Designing an antibody against the UPF0102 protein SE15_06040

The surface we are looking at belongs to the UPF0102 protein SE15_06040, from Anaerolineae. Our antibody Fv covers a helix, the strand beside it, the N-terminal segment and a loop near the C-terminus. Every structure and binding outcome here comes from computation rather than experiment.

The target: MKNYNHSLGSWGERLAAAYLAERGFEILERNFYTPYGELDLVIRRANEMVFVEVKTRSSEMFGWPELALTPKKRAHLLNAALYYLEQHPEFEGDWRIDVIAIRRVIGKKSPELLWIENVLA

The starting antibody: VH: QVQLVESGGGVVQPGRSLRLSCAASGFTFSNYDMHWVRQAPGKGLEWVAIIWYDGNNKYYADSVKGRFTISRDNSKNTLHLQMNSLRAEDTAIYYCARNLESRGGDDYIGLIAVWGQGTTVTVSS VL: QSVLTQPPSVSEAPRQRVTISCSGSSSNIGDYEINWYQQFPGKAPKLLIYYDDFRPSGVSDRFSGSKSGTSASLAISGLQSEDEAYYYCAADDSSRKSYVFGGGTKLTVL

The predicted pose of the binder on its target:
Amino acid sequence: MKNYNHSLGSWGERLAAAYLAERGFEILERNFYTPYGELDLVIRRANEMVFVEVKTRSSEMFGWPELALTPKKRAHLLNAALYYLEQHPEFEGDWRIDVIAIRRVIGKKSPELLWIENVLA
Amino acid sequence: QVQLVESGGGVVQPGRSLRLSCAASGFTFSNYDMHWVRQAPGKGLEWVAIIWYDGNNKYYADSVKGRFTISRDNSKNTLHLQMNSLRAEDTAIYYCARNLESRGGDDYIGLIAVWGQGTTVTVSS
Amino acid sequence: QSVLTQPPSVSEAPRQRVTISCSGSSSNIGDYEINWYQQFPGKAPKLLIYYDDFRPSGVSDRFSGSKSGTSASLAISGLQSEDEAYYYCAADDSSRKSYVFGGGTKLTVL
Repeated sequence: MKNYNHSLGSWGERLAAAYLAERGFEILERNFYTPYGELDLVIRRANEMVFVEVKTRSSEMFGWPELALTPKKRAHLLNAALYYLEQHPEFEGDWRIDVIAIRRVIGKKSPELLWIENVLA
Repeated sequence: QVQLVESGGGVVQPGRSLRLSCAASGFTFSNYDMHWVRQAPGKGLEWVAIIWYDGNNKYYADSVKGRFTISRDNSKNTLHLQMNSLRAEDTAIYYCARNLESRGGDDYIGLIAVWGQGTTVTVSS
Repeated sequence: QSVLTQPPSVSEAPRQRVTISCSGSSSNIGDYEINWYQQFPGKAPKLLIYYDDFRPSGVSDRFSGSKSGTSASLAISGLQSEDEAYYYCAADDSSRKSYVFGGGTKLTVL
């Protein structure tokens, strides 16, 4: 089936991918499934690999999506990232998990983006 | 550094064919969707075609559908445009172009951000 | 006839502000983010604004974008002679399954 995905989550992932790409990251994967859950974005710049969780909100509400990761979500993301790294032994650099939060508030013309690096540290 | 270098342009008569090539370097070519965009003399930009990173999906502008074929060779980091049944209105500079981000989403064309310098095709009697 | 409509030209004095409009439909600007490209004569286009109003590295904050409904605008403040170029809006279009460009606007700094 060929269609353009216009859901809120897909929109946020496209914006996050473009934002990261402009800052020099190559997007290696989107919506990558593992036995431990989905990796929203896998990106790389030189010897730095980043697993990015994307959270979006588009409503009349002010405020960011929930930025904290539950202990269960943290474990799933860590195991998913380790699964990906095991499948890519050619990669020998550093890695981390980041969160990108995106919101669009009624009355604003543009989305707002918050990038939180290394959330498991 | 990212580079896209087009070649294969020239002067041909209507009804004839040309094959354009684009040599890519400075990035992992097989991760990116690639485009052709053209610009007729003194005119605006017209998107021509996209090919997905793995070569499995292709979309064309209506003006070239059935006459042009986009293809890629990921082992040689090259993009191609086979242009058959050329018409006068196909006269343009043809740009090789790359999406800003590597492929990861489903069923969208995507943001063009990296451009070559173009190769000129003139279709004239 | 381009899918997205732009004025063919705009002009304004140095240090002033100019806007360039882009009008489309629900299948493009209505559903998708708008991007802007700058093209100097004889050169390839360059990405200027993406996803309505994000600027790539190296693009001056004098450039800004906005979108409302099926219309978008590029604003350039503090005009400089170096801003003389062609400007194109662009977006995905679901009904055409394609990327579509506006017809381009030539900016002249008086």

HC and LC mark the antibody's heavy and light chains, each numbered sequentially. Residues without either label belong to the target.

We begin on the helix, with HC Leu100→Gln and LC Tyr50→Asn. The leucine rests on Ala18, Ala21 and Glu22, while the tyrosine touches Ala18 and Glu22 and hydrogen-bonds to Arg23. Per the model, the pair probably lowers affinity sharply, so the starting design remains the current lead. No reliable pose emerges, but polar amides may cover these alanines poorly.

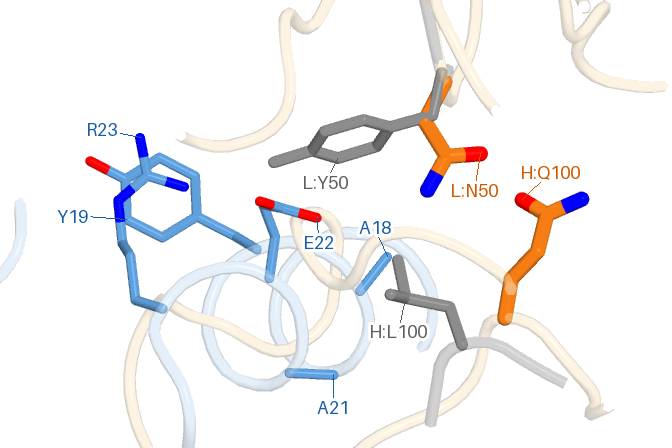
HC Leu100→Gln and LC Tyr50→Asn are laid onto the earlier pose, with old side chains gray, new ones orange, and target residues, including Ala18, Ala21 and Glu22, blue. Only one of the repeated predictions is pictured each time, with dashes for its possible hydrogen bonds; some don't hold up in repeat predictions, and the text doesn't count them.

Next come HC Glu101→Lys and HC Asp107→His. The glutamate touches Ala17 and forms a salt bridge with Arg30, and the aspartate lies against Lys2 and Asn3. Predicted binding worsens greatly, and we keep neither change. The complex is uncertain, though a lysine facing Arg30 would plausibly turn attraction into repulsion.

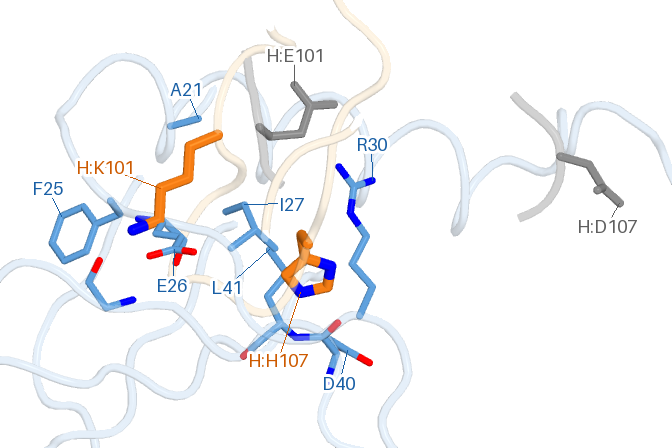
HC Glu101→Lys and HC Asp107→His are laid onto the earlier pose, with Ala21, Ile27 and Arg30.

Now take HC Leu100→Lys, at that same helix contact, with HC Ile109→Val, which shortens a side chain touching Tyr4. This variant is expected to bind far more weakly than the current lead, and is dropped. It cannot be placed with confidence. Burying a charge against alanines could be costly, but the valine may share the blame.

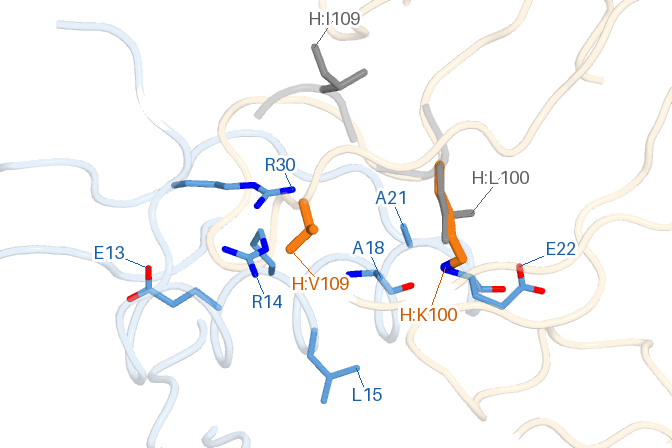
HC Leu100→Lys and HC Ile109→Val are laid onto the earlier pose, with Ala18, Ala21 and Glu22.

HC Tyr32→Lys and LC Tyr32→Leu replace two rings, the first lying against Glu26, the second against Tyr4 and His6. The model suggests a steep fall in affinity, so both tyrosines stay. Without a trustworthy structure, we can only suspect that broad, flat side chains fit at least one site better.

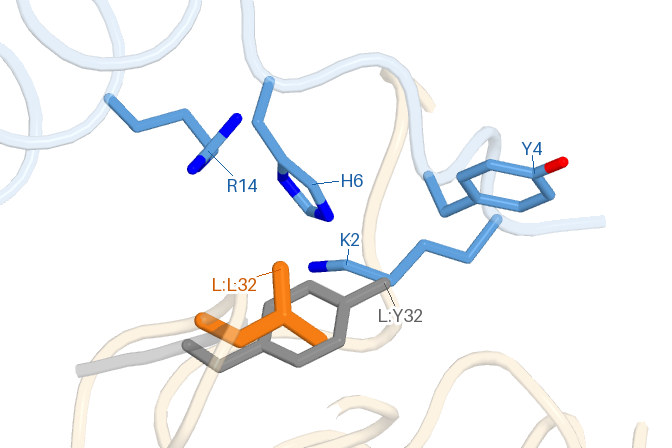
LC Tyr32→Leu is shown with Lys2, Tyr4, His6 and Arg14.

Consider HC Asp106→Arg with LC Asp53→Ser. The first aspartate only grazes Asn3, and the second touches and hydrogen-bonds to Ser110. Computed binding improves, and this becomes the current lead. The arginine just brushes Lys2 and Arg30, and the serine touches Ser110 without the hydrogen bond. Elsewhere, HC Ile109 reaches Met1, and LC Glu33 trades its Arg14 salt bridge for a hydrogen bond to Tyr4. These mixed shifts do not clearly explain the gain.

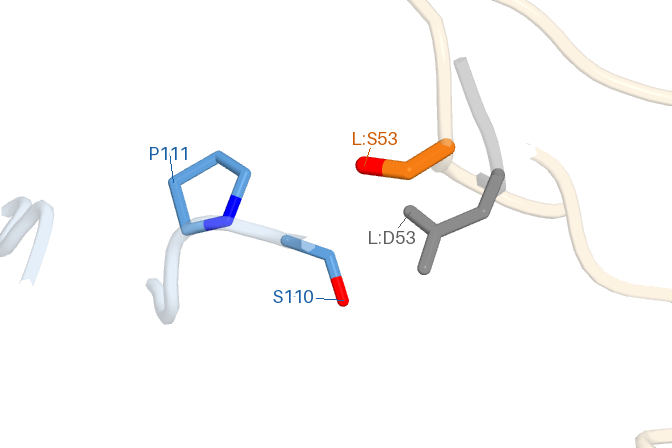
LC Asp53→Ser is shown with Ser110 and Pro111.

We turn to HC Glu101→Gly and LC Lys97→Tyr. The glutamate now sits against Ala17, Ala18 and Ala21 while pairing with Arg30, and the lysine touches Met1. We expect much weaker binding than the current lead, which stands. No dependable pose results, but glycine can supply neither the side-chain packing nor the salt bridge, a likely part of the cost.

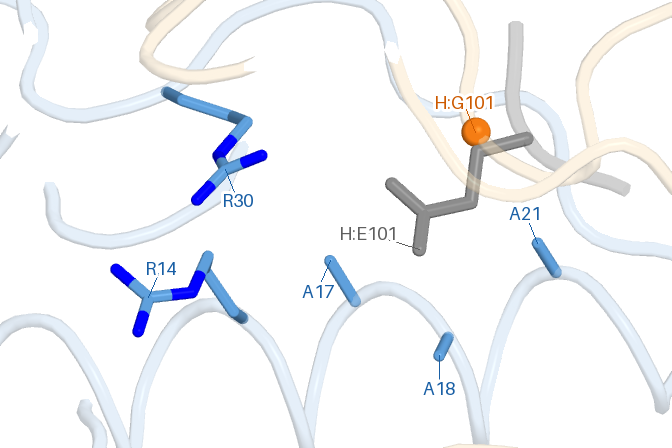
HC Glu101→Gly is shown with Ala17, Ala18, Ala21 and Arg30.

LC Ser57→Thr alters a residue that hydrogen-bonds to Glu22 through both backbone and side chain. Per the model, it probably boosts affinity, and we carry it forward. Threonine keeps both bonds, and HC Arg103 gains one to the backbone of Leu28. The branched side chain may hold its hydroxyl more steadily toward the carboxylate.

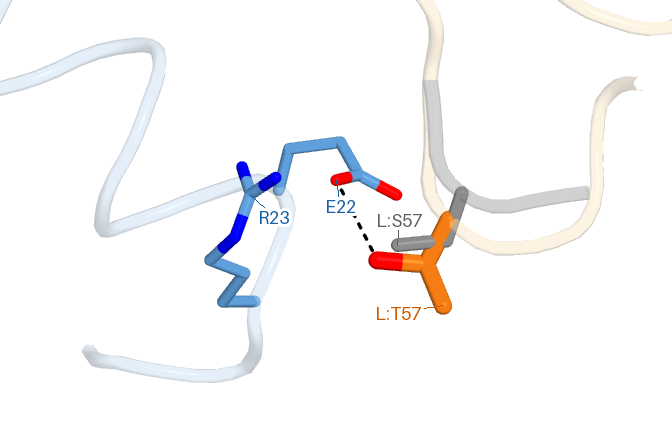
LC Ser57→Thr is shown with Glu22 and Arg23.

In HC Tyr108→Ser with LC Ser94→Asp, the outgoing tyrosine leans on Tyr4 and Arg14, and the outgoing serine has no lasting target contact. Predicted binding roughly holds, and the current lead stays. HC Ser108 retains only Tyr4, while LC Asp94 picks up Met1. Either the ring contributes little, or the new contact offsets its loss.

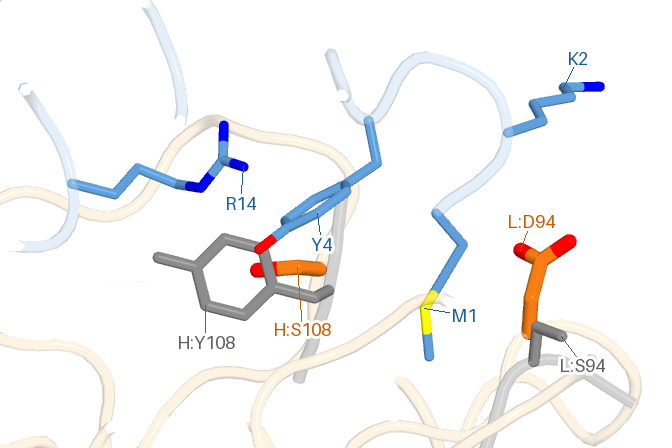
HC Tyr108→Ser and LC Ser94→Asp are shown with Met1, Tyr4 and Arg14.

Now we pair HC Gly105→Pro with HC Tyr108→His. The glycine makes no consistent contact, and the tyrosine again touches Tyr4 and Arg14. This variant is predicted to bind more strongly than the current lead, and replaces it. Proline settles against Arg14 and Arg30, and histidine keeps the tyrosine's partners. Between them, HC Asp107 gains contact with Tyr4, a hydrogen bond to the Asn5 backbone and a salt bridge with Arg14. Proline may stiffen this loop, CDR-H3, in a useful shape, though histidine could also contribute.

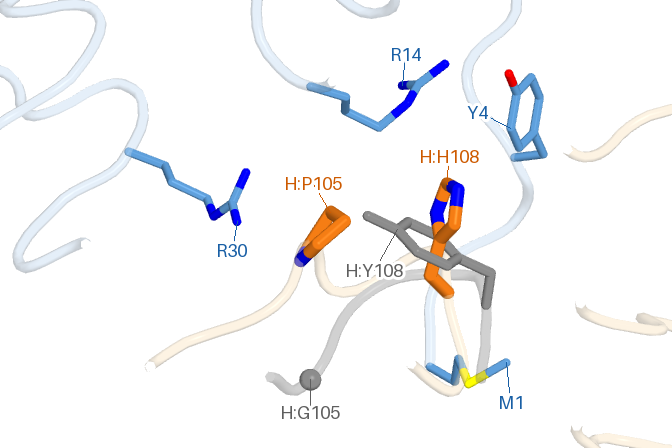
HC Gly105→Pro and HC Tyr108→His are shown with Tyr4, Arg14 and Arg30.

HC Arg106→Ser replaces a residue that by now lies along Lys2, their backbones hydrogen-bonded. The model points to lower affinity, so arginine stays. Serine scarcely reaches Lys2, and other antibody residues lose contacts with Glu26 and Leu28. The long side chain seems to help seat the whole loop.

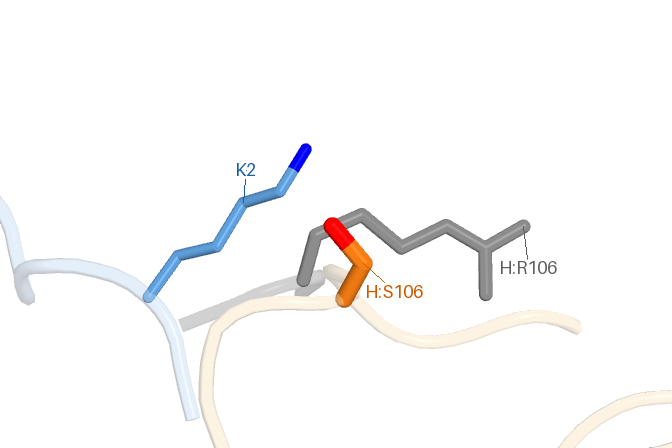
HC Arg106→Ser is shown with Lys2.

HC Pro105→Val swaps out the ring resting on Arg14 and Arg30. Modelled binding worsens, and proline remains. Valine touches both arginines too, yet contacts elsewhere with Glu26 and Met1 disappear. This suggests that proline offers more than a nonpolar surface, probably through its restraint on the backbone.

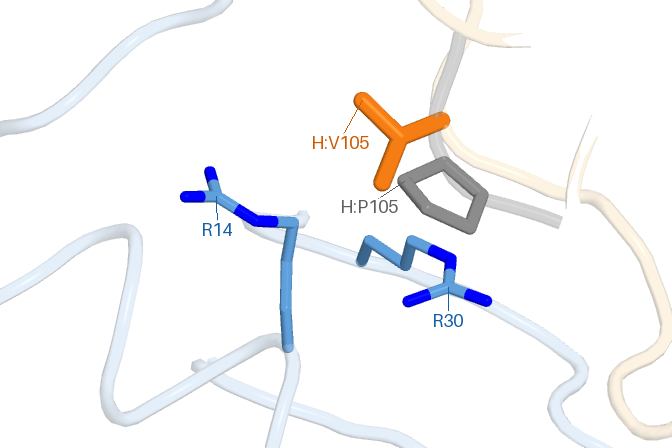
HC Pro105→Val is shown with Arg14 and Arg30.

HC Glu101→Phe and HC Ser102→Lys change two neighbors. The glutamate links the helix alanines to Arg30, while the serine touches Glu26 and hydrogen-bonds to the Ile27 backbone. The variant is expected to bind far more weakly than the current lead, and is set aside. Phenylalanine contacts Ala17, Ala18, Ile27 and Arg30, and lysine finds a salt bridge with Glu29. But the original Arg30 salt bridge goes, as do the HC Arg103 bonds to Leu28 and Arg30. The new contacts apparently cannot compensate, even with HC Asp107 now pairing with Arg30.

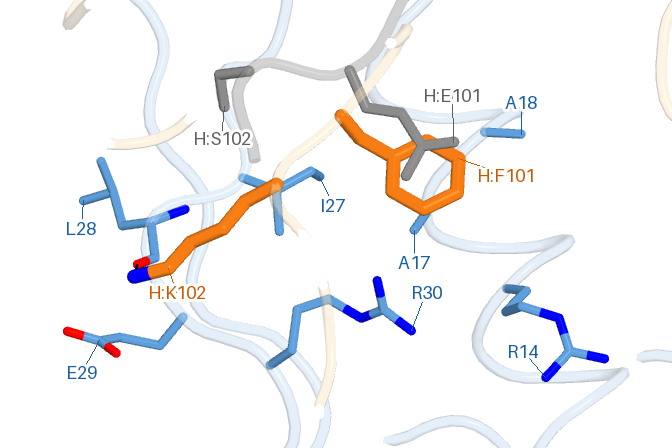
HC Glu101→Phe and HC Ser102→Lys are shown with Ala17, Ile27, Glu29 and Arg30.

Next are HC Asn31→Thr and LC Phe54→Pro. The asparagine hydrogen-bonds to Glu26, and the phenylalanine covers Leu15, Tyr19 and Pro111. Per the model, affinity probably drops a long way, so neither change is kept. Threonine loses steady contact with the target, and proline only skims Leu15. Uncovering that hydrophobic patch is a plausible cost, alongside the missing hydrogen bond.

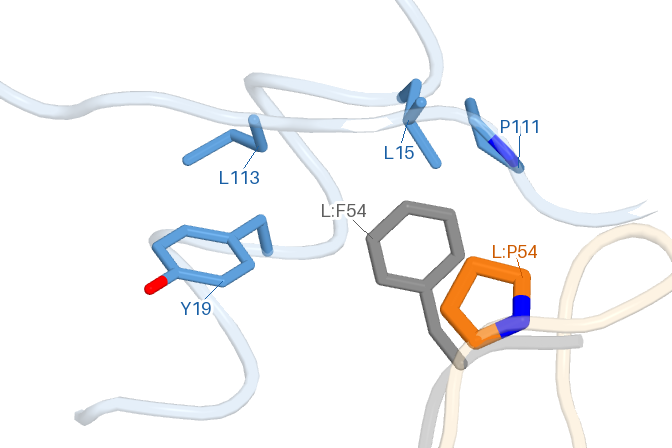
LC Phe54→Pro is shown with Leu15, Tyr19, Pro111 and Leu113.

HC Gly104→Lys and HC His108→Val replace a glycine grazing Arg30 and a histidine touching Tyr4 and Arg14. Computed binding holds about level, leaving the current lead in place. Lysine likewise just brushes Arg30, and valine keeps only Tyr4. Once again, a ring at HC position 108 looks dispensable.

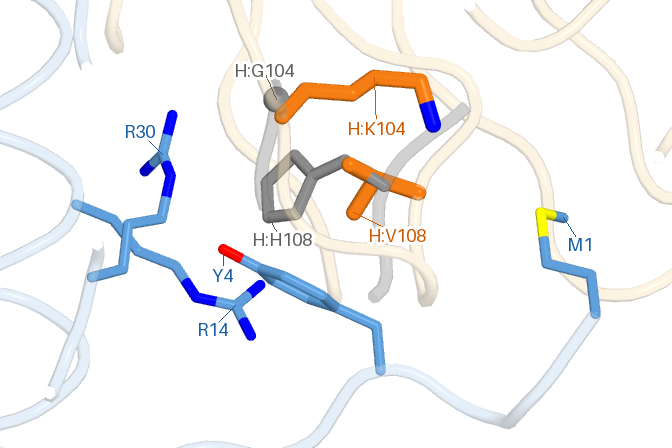
HC Gly104→Lys and HC His108→Val are shown with Tyr4, Arg14 and Arg30.

The best design overall carries HC Gly105→Pro, HC Asp106→Arg, HC Tyr108→His, LC Asp53→Ser and LC Ser57→Thr. It is predicted to bind far better than the start, with a confidently modelled interface.

Its sequence: VH: QVQLVESGGGVVQPGRSLRLSCAASGFTFSNYDMHWVRQAPGKGLEWVAIIWYDGNNKYYADSVKGRFTISRDNSKNTLHLQMNSLRAEDTAIYYCARNLESRGPRDHIGLIAVWGQGTTVTVSS VL: QSVLTQPPSVSEAPRQRVTISCSGSSSNIGDYEINWYQQFPGKAPKLLIYYDSFRPTGVSDRFSGSKSGTSASLAISGLQSEDEAYYYCAADDSSRKSYVFGGGTKLTVL

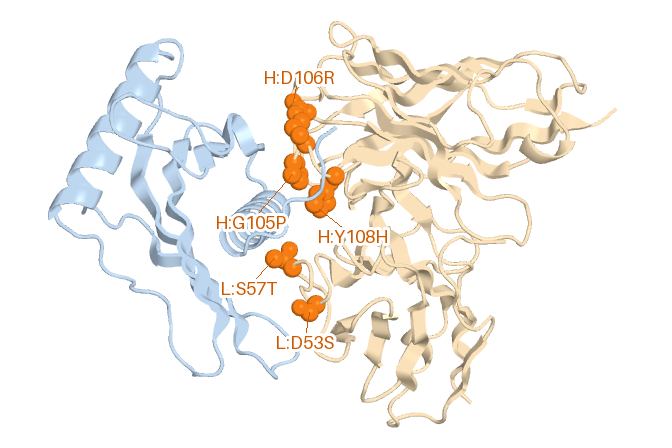
The whole final complex shows the target in pale blue, the antibody in pale orange and the changed side chains as orange spheres.

So what does this target want? On the evidence of single changes, the predictions favor rigid HC Pro105 against Arg14 and Arg30, long HC Arg106 along Lys2, and hydroxyl-bearing LC Thr57 at Glu22. HC position 108, beside Tyr4, appears tolerant.

Less directly, from paired changes, they favor acidic HC Glu101 facing Arg30, a hydrogen bond from HC Asn31 to Glu26, and keeping HC Tyr32 and LC Tyr32. They also favor nonpolar or aromatic cover for the helix, from HC Leu100, LC Tyr50 and LC Phe54. They argue against shrinking that cover or making it more polar, and against giving up the glutamate at Arg30, even for a side chain that makes new contacts.